Designing a minibinder against an ABM domain-containing protein

The binder covers a patch of an alphaproteobacterial ABM domain-containing protein made of two helical stretches and a loop. The longer stretch presents methionines, a proline and a phenylalanine, bordered by charged side chains. The shorter one runs into the loop, where backbone groups lie open to hydrogen bonding.

The target sequence is: MATDDVEFVAILTLRYMEPHLMGLAHDWVEQNAPAEIPGATRMRSFHIAPDRGMSIIWFESQEALDAQLPMIKEFQNMLAEKFQGRAETQKGVTSPNLQFGD

The starting design, an 80-residue minibinder, is: SSAARFKNFLLELIKLGESIDKILLIVTGYIKGGFNADETLSVLREAIREAKREDPSYDAEEALRQVDALQEEVDRAEAQ

Here is the predicted structure of the unmutated complex.
């Protein structure tokens, strides 16, 4: 039903000055990112261009997402600083009428 | 360990010059997300002390005073 399908996400995009910096950044994240993000239930990362990565983090509630946005933004800023990138962080919630699949 | 990685994250923010206000906002978010308050604040104090050891010019005393203020707020909230 509609409430079962409501998802809350943080959408993280980082564009790097050069494509090889993305690989270095991903290696660094694997070793240095916080091990837990309170209230996060899933994370998926994508290479959407040779110099651009995107991550989506699902949260159990709007409250959980809002509570973690400061950390997410600062971590993204840290990556941008270390790896010559530009970061964007956005929030999303499921559109009630535009859903497909389970 | 999870605590060690979180401490290292906080330490990196301090070393990049991030203000204690923003670091406290992050720590508050973890506590609101269910992390134990005393343990989380203890991890932040460790990061501040380590930052001072690595850079003696870092004003750890001021940072620790602000952590103490947040600790008092949390303690007051839990006593209700």
């Amino acid at each position: 039903m509609a409430t079962d399908d409501v998802e809350f996400v943080a959408i993280l995009t980082l564009r790097y000055m050069e494509p090889h910096l993305m690989g270095l950044a991903h290696d660094w994240v694997e070793q240095n990112a916080p091990a837990e993000i309170p209230g996060a239930t899933r994370m998926r990362s994508f290479h959407i261009a040779p110099d651009r990565g995107m991550s989506i983090i699902w949260f159990e509630s709007q409250e959980a997402l809002d509570a973690q946005l400061p950390m997410i933004k600062e971590f993204q800023n840290m990556l941008a600083e270390k790896f010559q990138g530009r970061a964007e962080t956005q929030k999303g919630v499921t559109s009630p009428n535009l859903q497909f699949g389970d | 360990s999870s605590a060690a990685r979180f401490k290292n994250f906080l330490l990196e923010l301090i070393k990049l010059g991030e203000s204690i206000d923003k670091i406290l906002l992050i720590v508050t978010g973890y506590i609101k997300g269910g992390f134990n308050a005393d343990e989380t604040l203890s991890v932040l104090r460790e990061a501040i002390r380590e930052a001072k050891r690595e850079d003696p010019s870092y004003d750890a005393e001021e940072a620790l005073r602000q952590v103490d203020a947040l600790q008092e707020e949390v303690d007051r909230a839990e006593a209700q």

The binder's first helix lies against target Met78 and reaches the loop around Pro34, while its second helix crosses target Pro70, Met71 and Glu74. Each variant carries one mutation in the binder and is compared with the baseline, the best design so far. All structures and all gains or losses in binding are computed predictions, unchecked by experiment.

Ile26→Leu is predicted to be severely damaging. In the binder's second helix, Ile26 rests against target Pro70, Met71 and Glu74, and with leucine the complex can no longer be modelled reliably. The two side chains are the same size but branch at different carbons, so shape probably matters here as much as hydrophobicity.

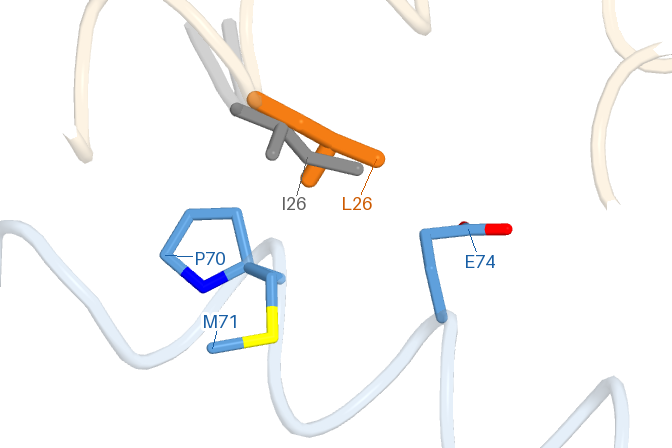
Ile26→Leu beside target Pro70, Met71 and Glu74, with the old side chain gray, the new one orange and target residues blue. Dashes in these pictures mark polar contacts in a single prediction; the text counts only contacts that most of the models share.

Phe9→Tyr is also predicted to be very damaging. Phe9, in the first helix, nestles among target Pro34, Met71, Phe75 and Met78, whereas the tyrosine variant has no dependable placement on the target. The added hydroxyl may find neither room nor a partner in such nonpolar surroundings.

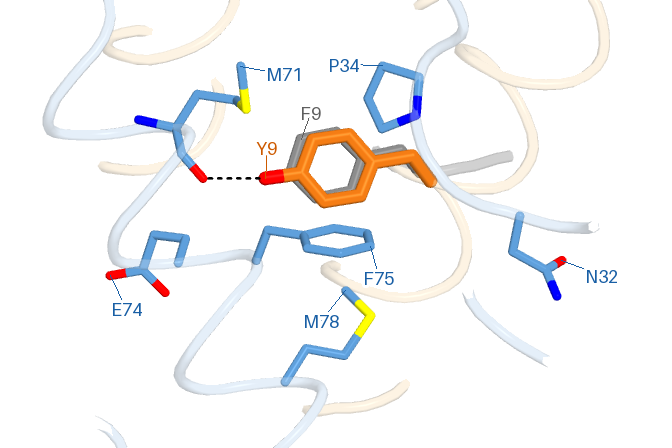
Phe9→Tyr among target Pro34, Met71, Phe75 and Met78.

Glu18→Gln is predicted to be tolerated, with essentially no change. Glu18, in the loop between the binder's first two helices, puts a negative charge beside target Glu74. Glutamine keeps the packing and replaces the repulsion with a hydrogen bond, but this is apparently too little to matter. The baseline keeps Glu18.

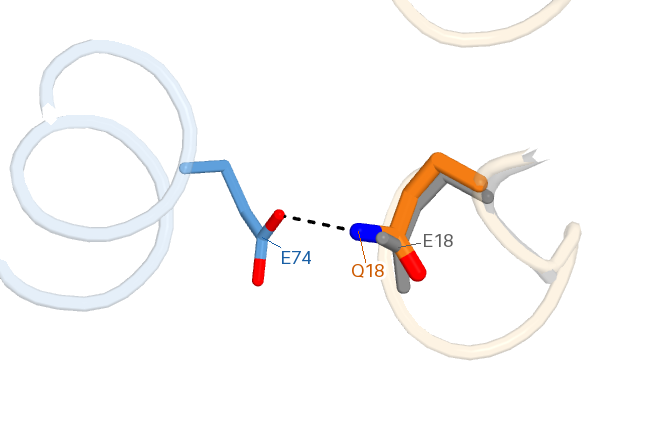
Glu18→Gln next to target Glu74.

For Tyr30→Ile, the predicted effect is damaging. From the second helix, Tyr30 hydrogen-bonds to the backbone of target Glu36 and lies against Pro38, Gln68 and Met71. Isoleucine retains only Pro38 and Met71, and binder Glu18 stops packing against target Glu74. A short, branched, nonpolar side chain may suit this partly polar site poorly.

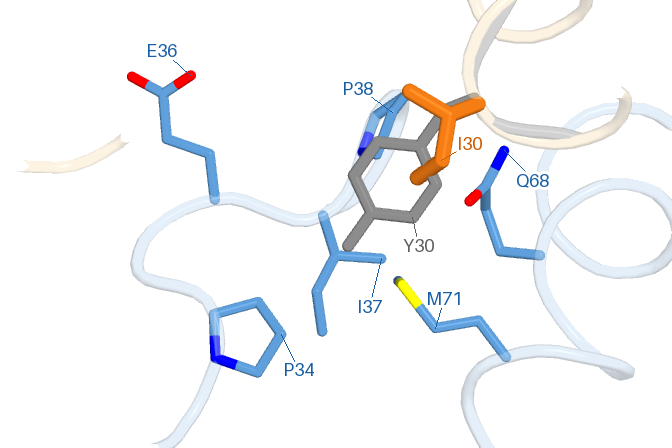
Tyr30→Ile near target Glu36, Pro38, Gln68 and Met71.

Tyr30→Arg is predicted to be advantageous and enters the baseline. Arginine gives up the tyrosine's hydrogen bond and packing, only grazing target Glu36 and Gln68, so its own contacts do not explain the gain. Elsewhere, binder Phe9 picks up target Glu74 and binder Lys32 picks up target Ala67. Perhaps a flexible, polar side chain lets the helices settle in a way that isoleucine does not.

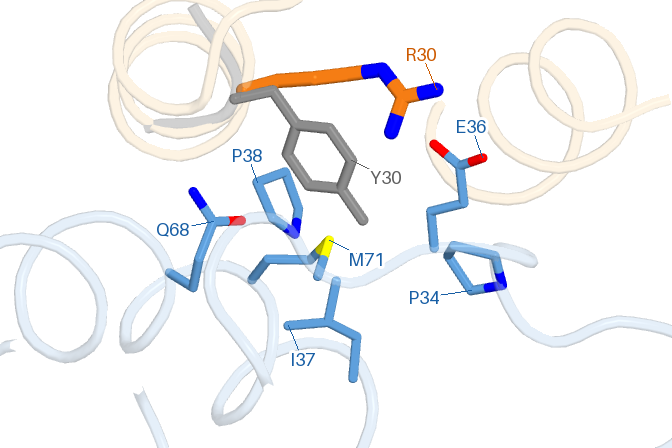
Tyr30→Arg near target Glu36, Pro38, Gln68 and Met71.

Arg5→Ile is predicted to be damaging. Near the start of the first helix, Arg5 hydrogen-bonds to the backbone of target Glu30 and Ala33 and leans on Gln31. Isoleucine cannot form such bonds and merely brushes Asn32, Ala33 and Pro34. Binder Phe9 also loses target Pro34, and binder Phe35 loses target Glu36, suggesting that the arginine anchors this end of the interface.

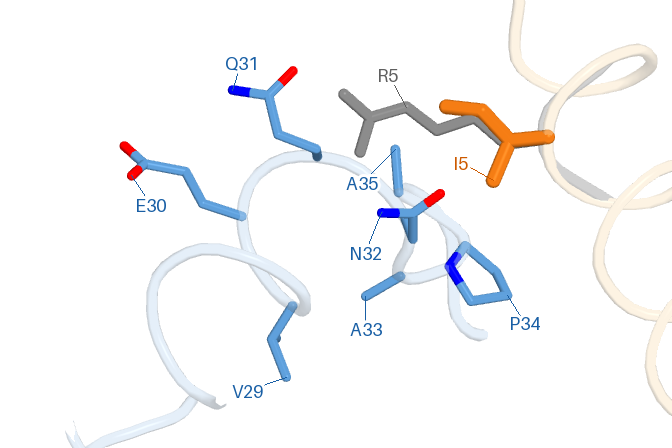
Arg5→Ile beside the target segment from Glu30 to Pro34.

With Glu18→Lys, the prediction is advantageous, and the lysine is carried forward. The like-charge pairing with target Glu74 becomes a salt bridge. Since neutral glutamine makes no clear difference, the benefit probably comes from adding attraction more than from removing repulsion.

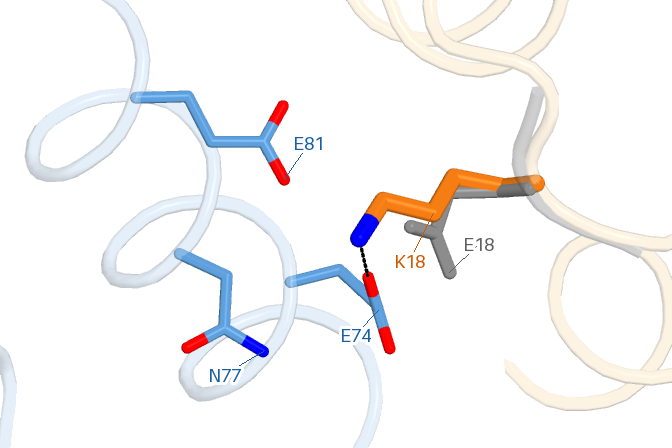
Glu18→Lys with target Glu74, Asn77 and Glu81.

Arg5→Glu is predicted to be damaging. In the current baseline, Arg5 bonds to the backbone of target Glu30, Gln31 and Ala33, while glutamate bonds to the backbone of Ala35 instead. Carbonyl oxygens at the end of a helix carry partial negative charge, which should suit a guanidinium group much better than a carboxylate.

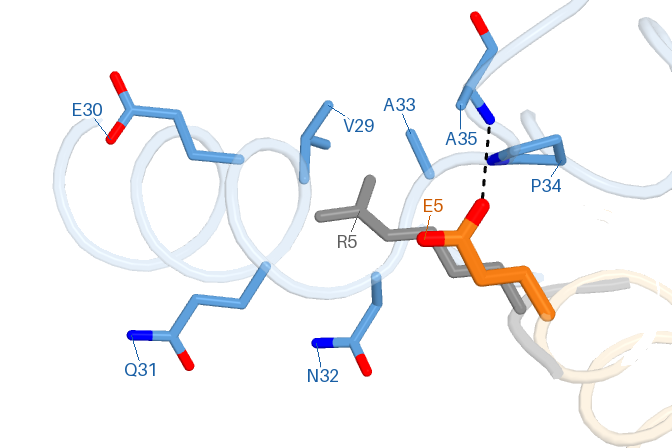
Arg5→Glu near target Glu30, Gln31, Ala33 and Ala35.

Arg5→Gln is likewise predicted to be damaging. Glutamine also trades the arginine's contacts for a hydrogen bond to the backbone of target Ala35, and binder Phe9 loses target Glu74. Because this side chain is neutral, negative charge alone is unlikely to explain the glutamate result. Both probably lack the reach and the positively charged donor group of arginine.

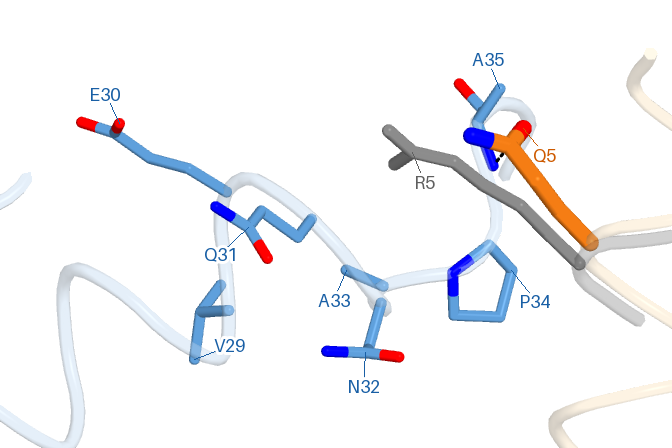
Arg5→Gln near target Glu30, Gln31, Ala33 and Ala35.

Gly33→Ser is predicted to be severely damaging. Gly33, late in the second helix, makes only glancing contact with target Pro38 and Gln68. Serine packs against Pro38 and hydrogen-bonds to Gln68, while binder Arg5 gains target Ala35 and binder Phe9 loses target Glu74. These mostly added contacts do not account for so large a setback. Possibly a side chain here disturbs the binder's backbone or its seating on the target.

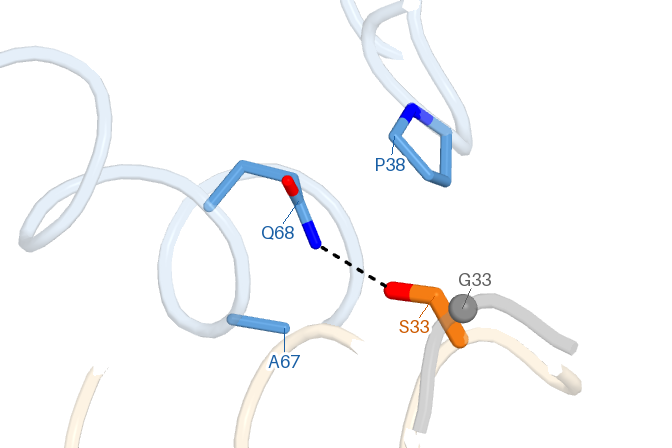
Gly33→Ser near target Pro38, Ala67 and Gln68.

Glu12→Asp is predicted to be tolerated, leaving binding about the same. In the first helix, Glu12 lies against target Met78 and forms a salt bridge with Lys82. The shorter aspartate keeps Met78 but loses the bridge, which therefore seems dispensable as long as the residue stays acidic. The baseline retains Glu12.

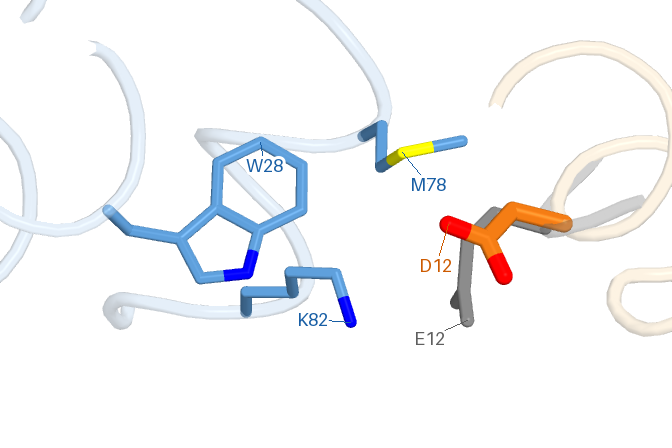
Glu12→Asp with target Trp28, Met78 and Lys82.

The predicted effect of Gly33→Tyr is damaging. Where glycine hardly meets the target, tyrosine spreads over Pro38, Glu63, Ala64 and Ala67 and hydrogen-bonds to the backbone of Ala64. Binder Lys22 also gains packing against target Glu74. Again the added contacts do not explain the result. Tyrosine costs less than the much smaller serine, so the preference may be for glycine itself, perhaps for its backbone freedom, more than for small size.

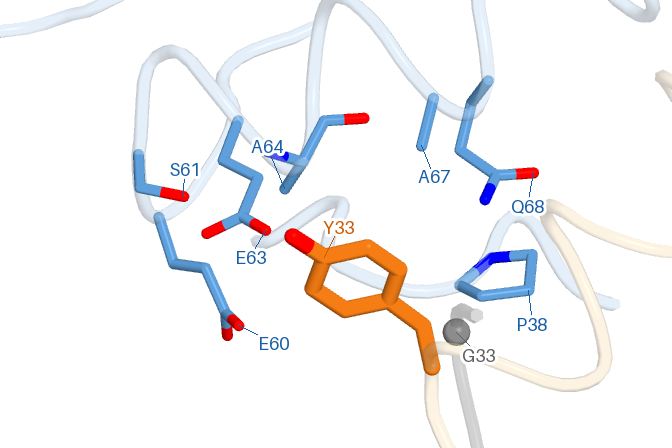
Gly33→Tyr with target Pro38, Glu63, Ala64 and Ala67.

Ile26→Tyr is predicted to be highly damaging. In place of isoleucine's fit against target Pro70, Met71 and Glu74, no trustworthy binding arrangement emerges. Taken with the leucine variant, this suggests a site closely matched to isoleucine, where neither different branching nor a large ring fits.

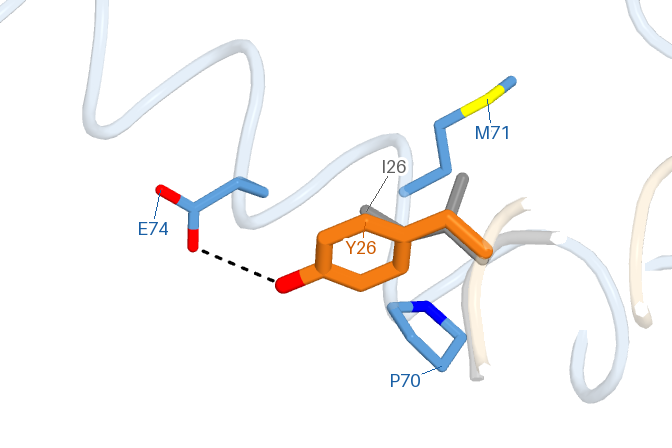
Ile26→Tyr beside target Pro70, Met71 and Glu74.

Leu13→Ile is predicted to be damaging. In the baseline, Leu13 extends from the first helix to target Glu74 and Met78, and isoleucine makes only faint contact with either. Branching nearer the backbone probably leaves less bulk where the target is. The preference is the reverse of that at binder position 26, so these isomers should not be treated as interchangeable.

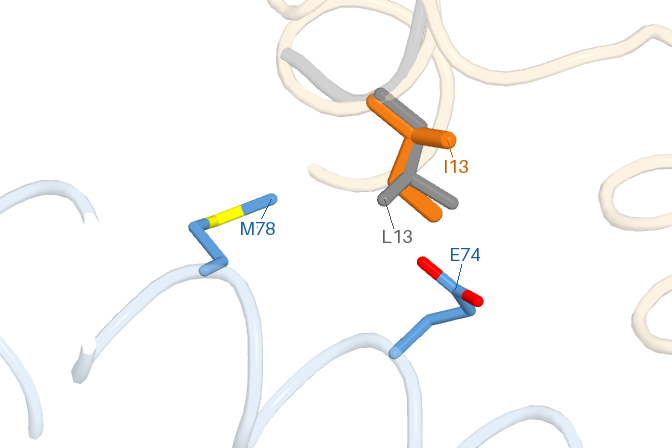
Leu13→Ile with target Glu74 and Met78.

For Glu12→Phe, the prediction is damaging. The ring keeps target Met78 and adds packing against Trp28 and Lys82, but the salt bridge disappears and binder Phe9 loses target Pro34. Aspartate is tolerated without that bridge, so likelier causes are the loss of negative charge near Lys82 or hydrophobic bulk nudging the helix.

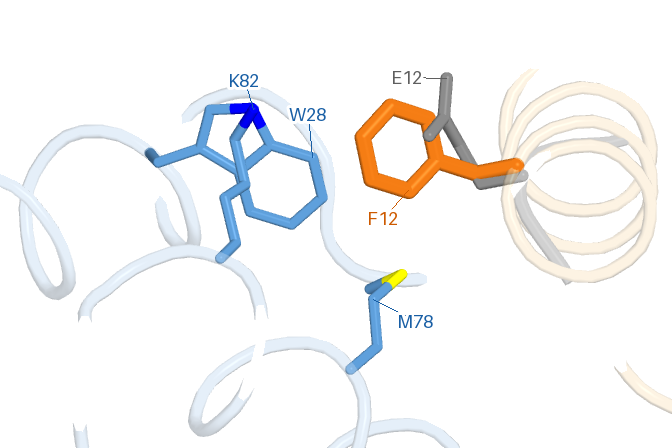
Glu12→Phe with target Trp28, Met78 and Lys82.

Glu12→Leu is predicted to be damaging as well. Leucine contacts target Trp28 and Met78 but gives up Lys82, and binder Phe9 loses target Glu74. Both hydrophobic replacements reach Trp28 and both cost Phe9 a contact, which suggests that this position is better left acidic.

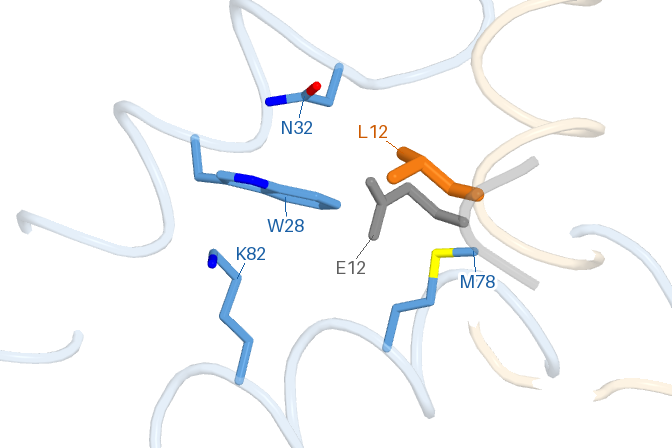
Glu12→Leu with target Trp28, Met78 and Lys82.

Lys22→Ile is predicted to be advantageous and joins the baseline. In the second helix, Lys22 forms a salt bridge with target Glu74, whereas isoleucine packs against that glutamate. Binder Lys18 already supplies a countercharge, so a second lysine may be redundant, and nonpolar contact with the glutamate's carbon chain may be worth more.

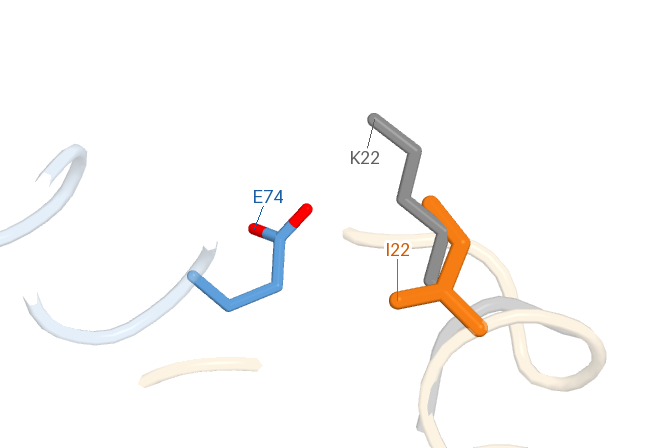
Lys22→Ile next to target Glu74.

Lys18→Met is predicted to be severely damaging. Lys18 both lies against target Glu74 and forms a salt bridge with it, and the methionine variant cannot be positioned on the target with any certainty. Methionine is similar in length but uncharged. With Lys22 now replaced, the mutation removes the remaining salt bridge to Glu74, which may explain why the cost is so large although earlier designs manage without Lys18.

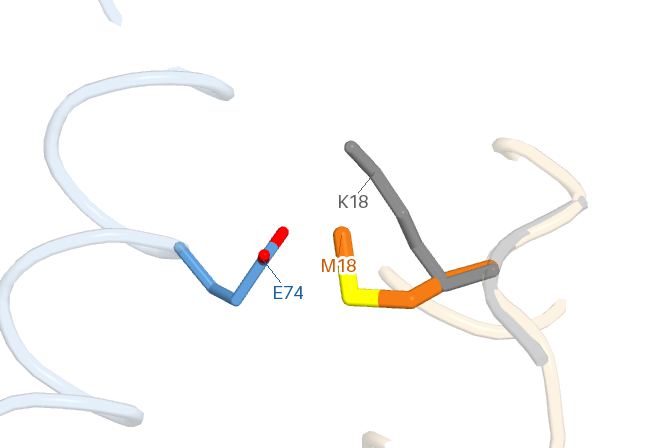
Lys18→Met next to target Glu74, with the variant laid onto the earlier design's pose.

Arg5→Tyr is predicted to be very damaging. Tyrosine skims the target from Gln31 to Ala35 without reproducing the arginine's backbone hydrogen bonds, and binder Lys32 loses target Ala67. As with the other replacements at this position, losing the anchor is the likely cause, and a rigid ring may be especially hard to accommodate.

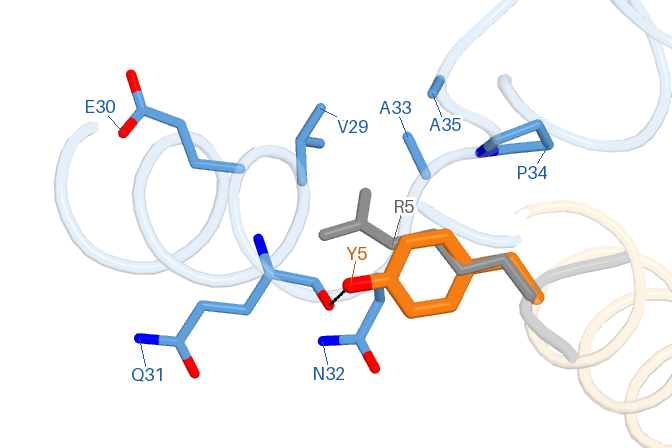
Arg5→Tyr beside the target segment from Glu30 to Ala35.

The best design overall carries Glu18→Lys, Lys22→Ile and Tyr30→Arg. It is predicted to bind far better than the starting design, and its interface is modelled with confidence.

Its sequence is: SSAARFKNFLLELIKLGKSIDIILLIVTGRIKGGFNADETLSVLREAIREAKREDPSYDAEEALRQVDALQEEVDRAEAQ

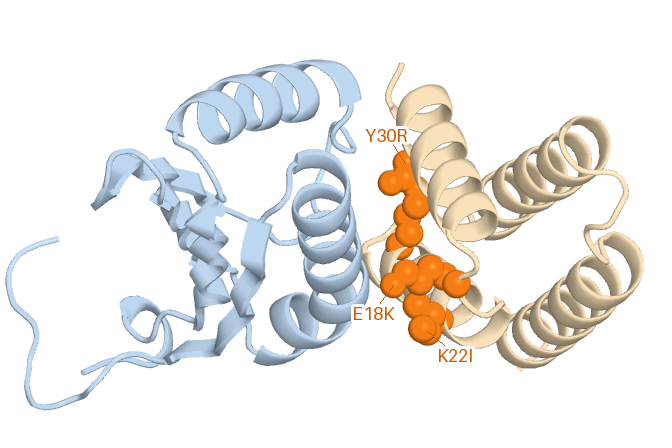
The final complex, with the target pale blue, the binder pale orange and the side chains that differ from the start as orange spheres.

For this target, the predictions favor a closely fitted nonpolar center. Binder Phe9 sits among target Pro34, Met71, Phe75 and Met78, Ile26 covers Pro70, Met71 and Glu74, and Leu13 meets Met78. Even conservative mutations at these binder positions are predicted to be damaging. Binder Leu16, Leu25, Gly29, Lys32 and Phe35 add contacts around them but are untested.

Around that center, the predictions favor arginine at binder position 5 to bond with the backbone of target Glu30, Gln31 and Ala33, and lysine at 18 paired with isoleucine at 22 to give target Glu74 both a countercharge and a packing partner. They also favor an acidic residue at 12, glycine at 33 and, for less clear reasons, arginine over tyrosine or isoleucine at 30. They argue against replacing Arg5, leaving target Glu74 without a positive partner, and adding hydrophobic bulk at 12 or a side chain at 33 merely because it touches more of the target.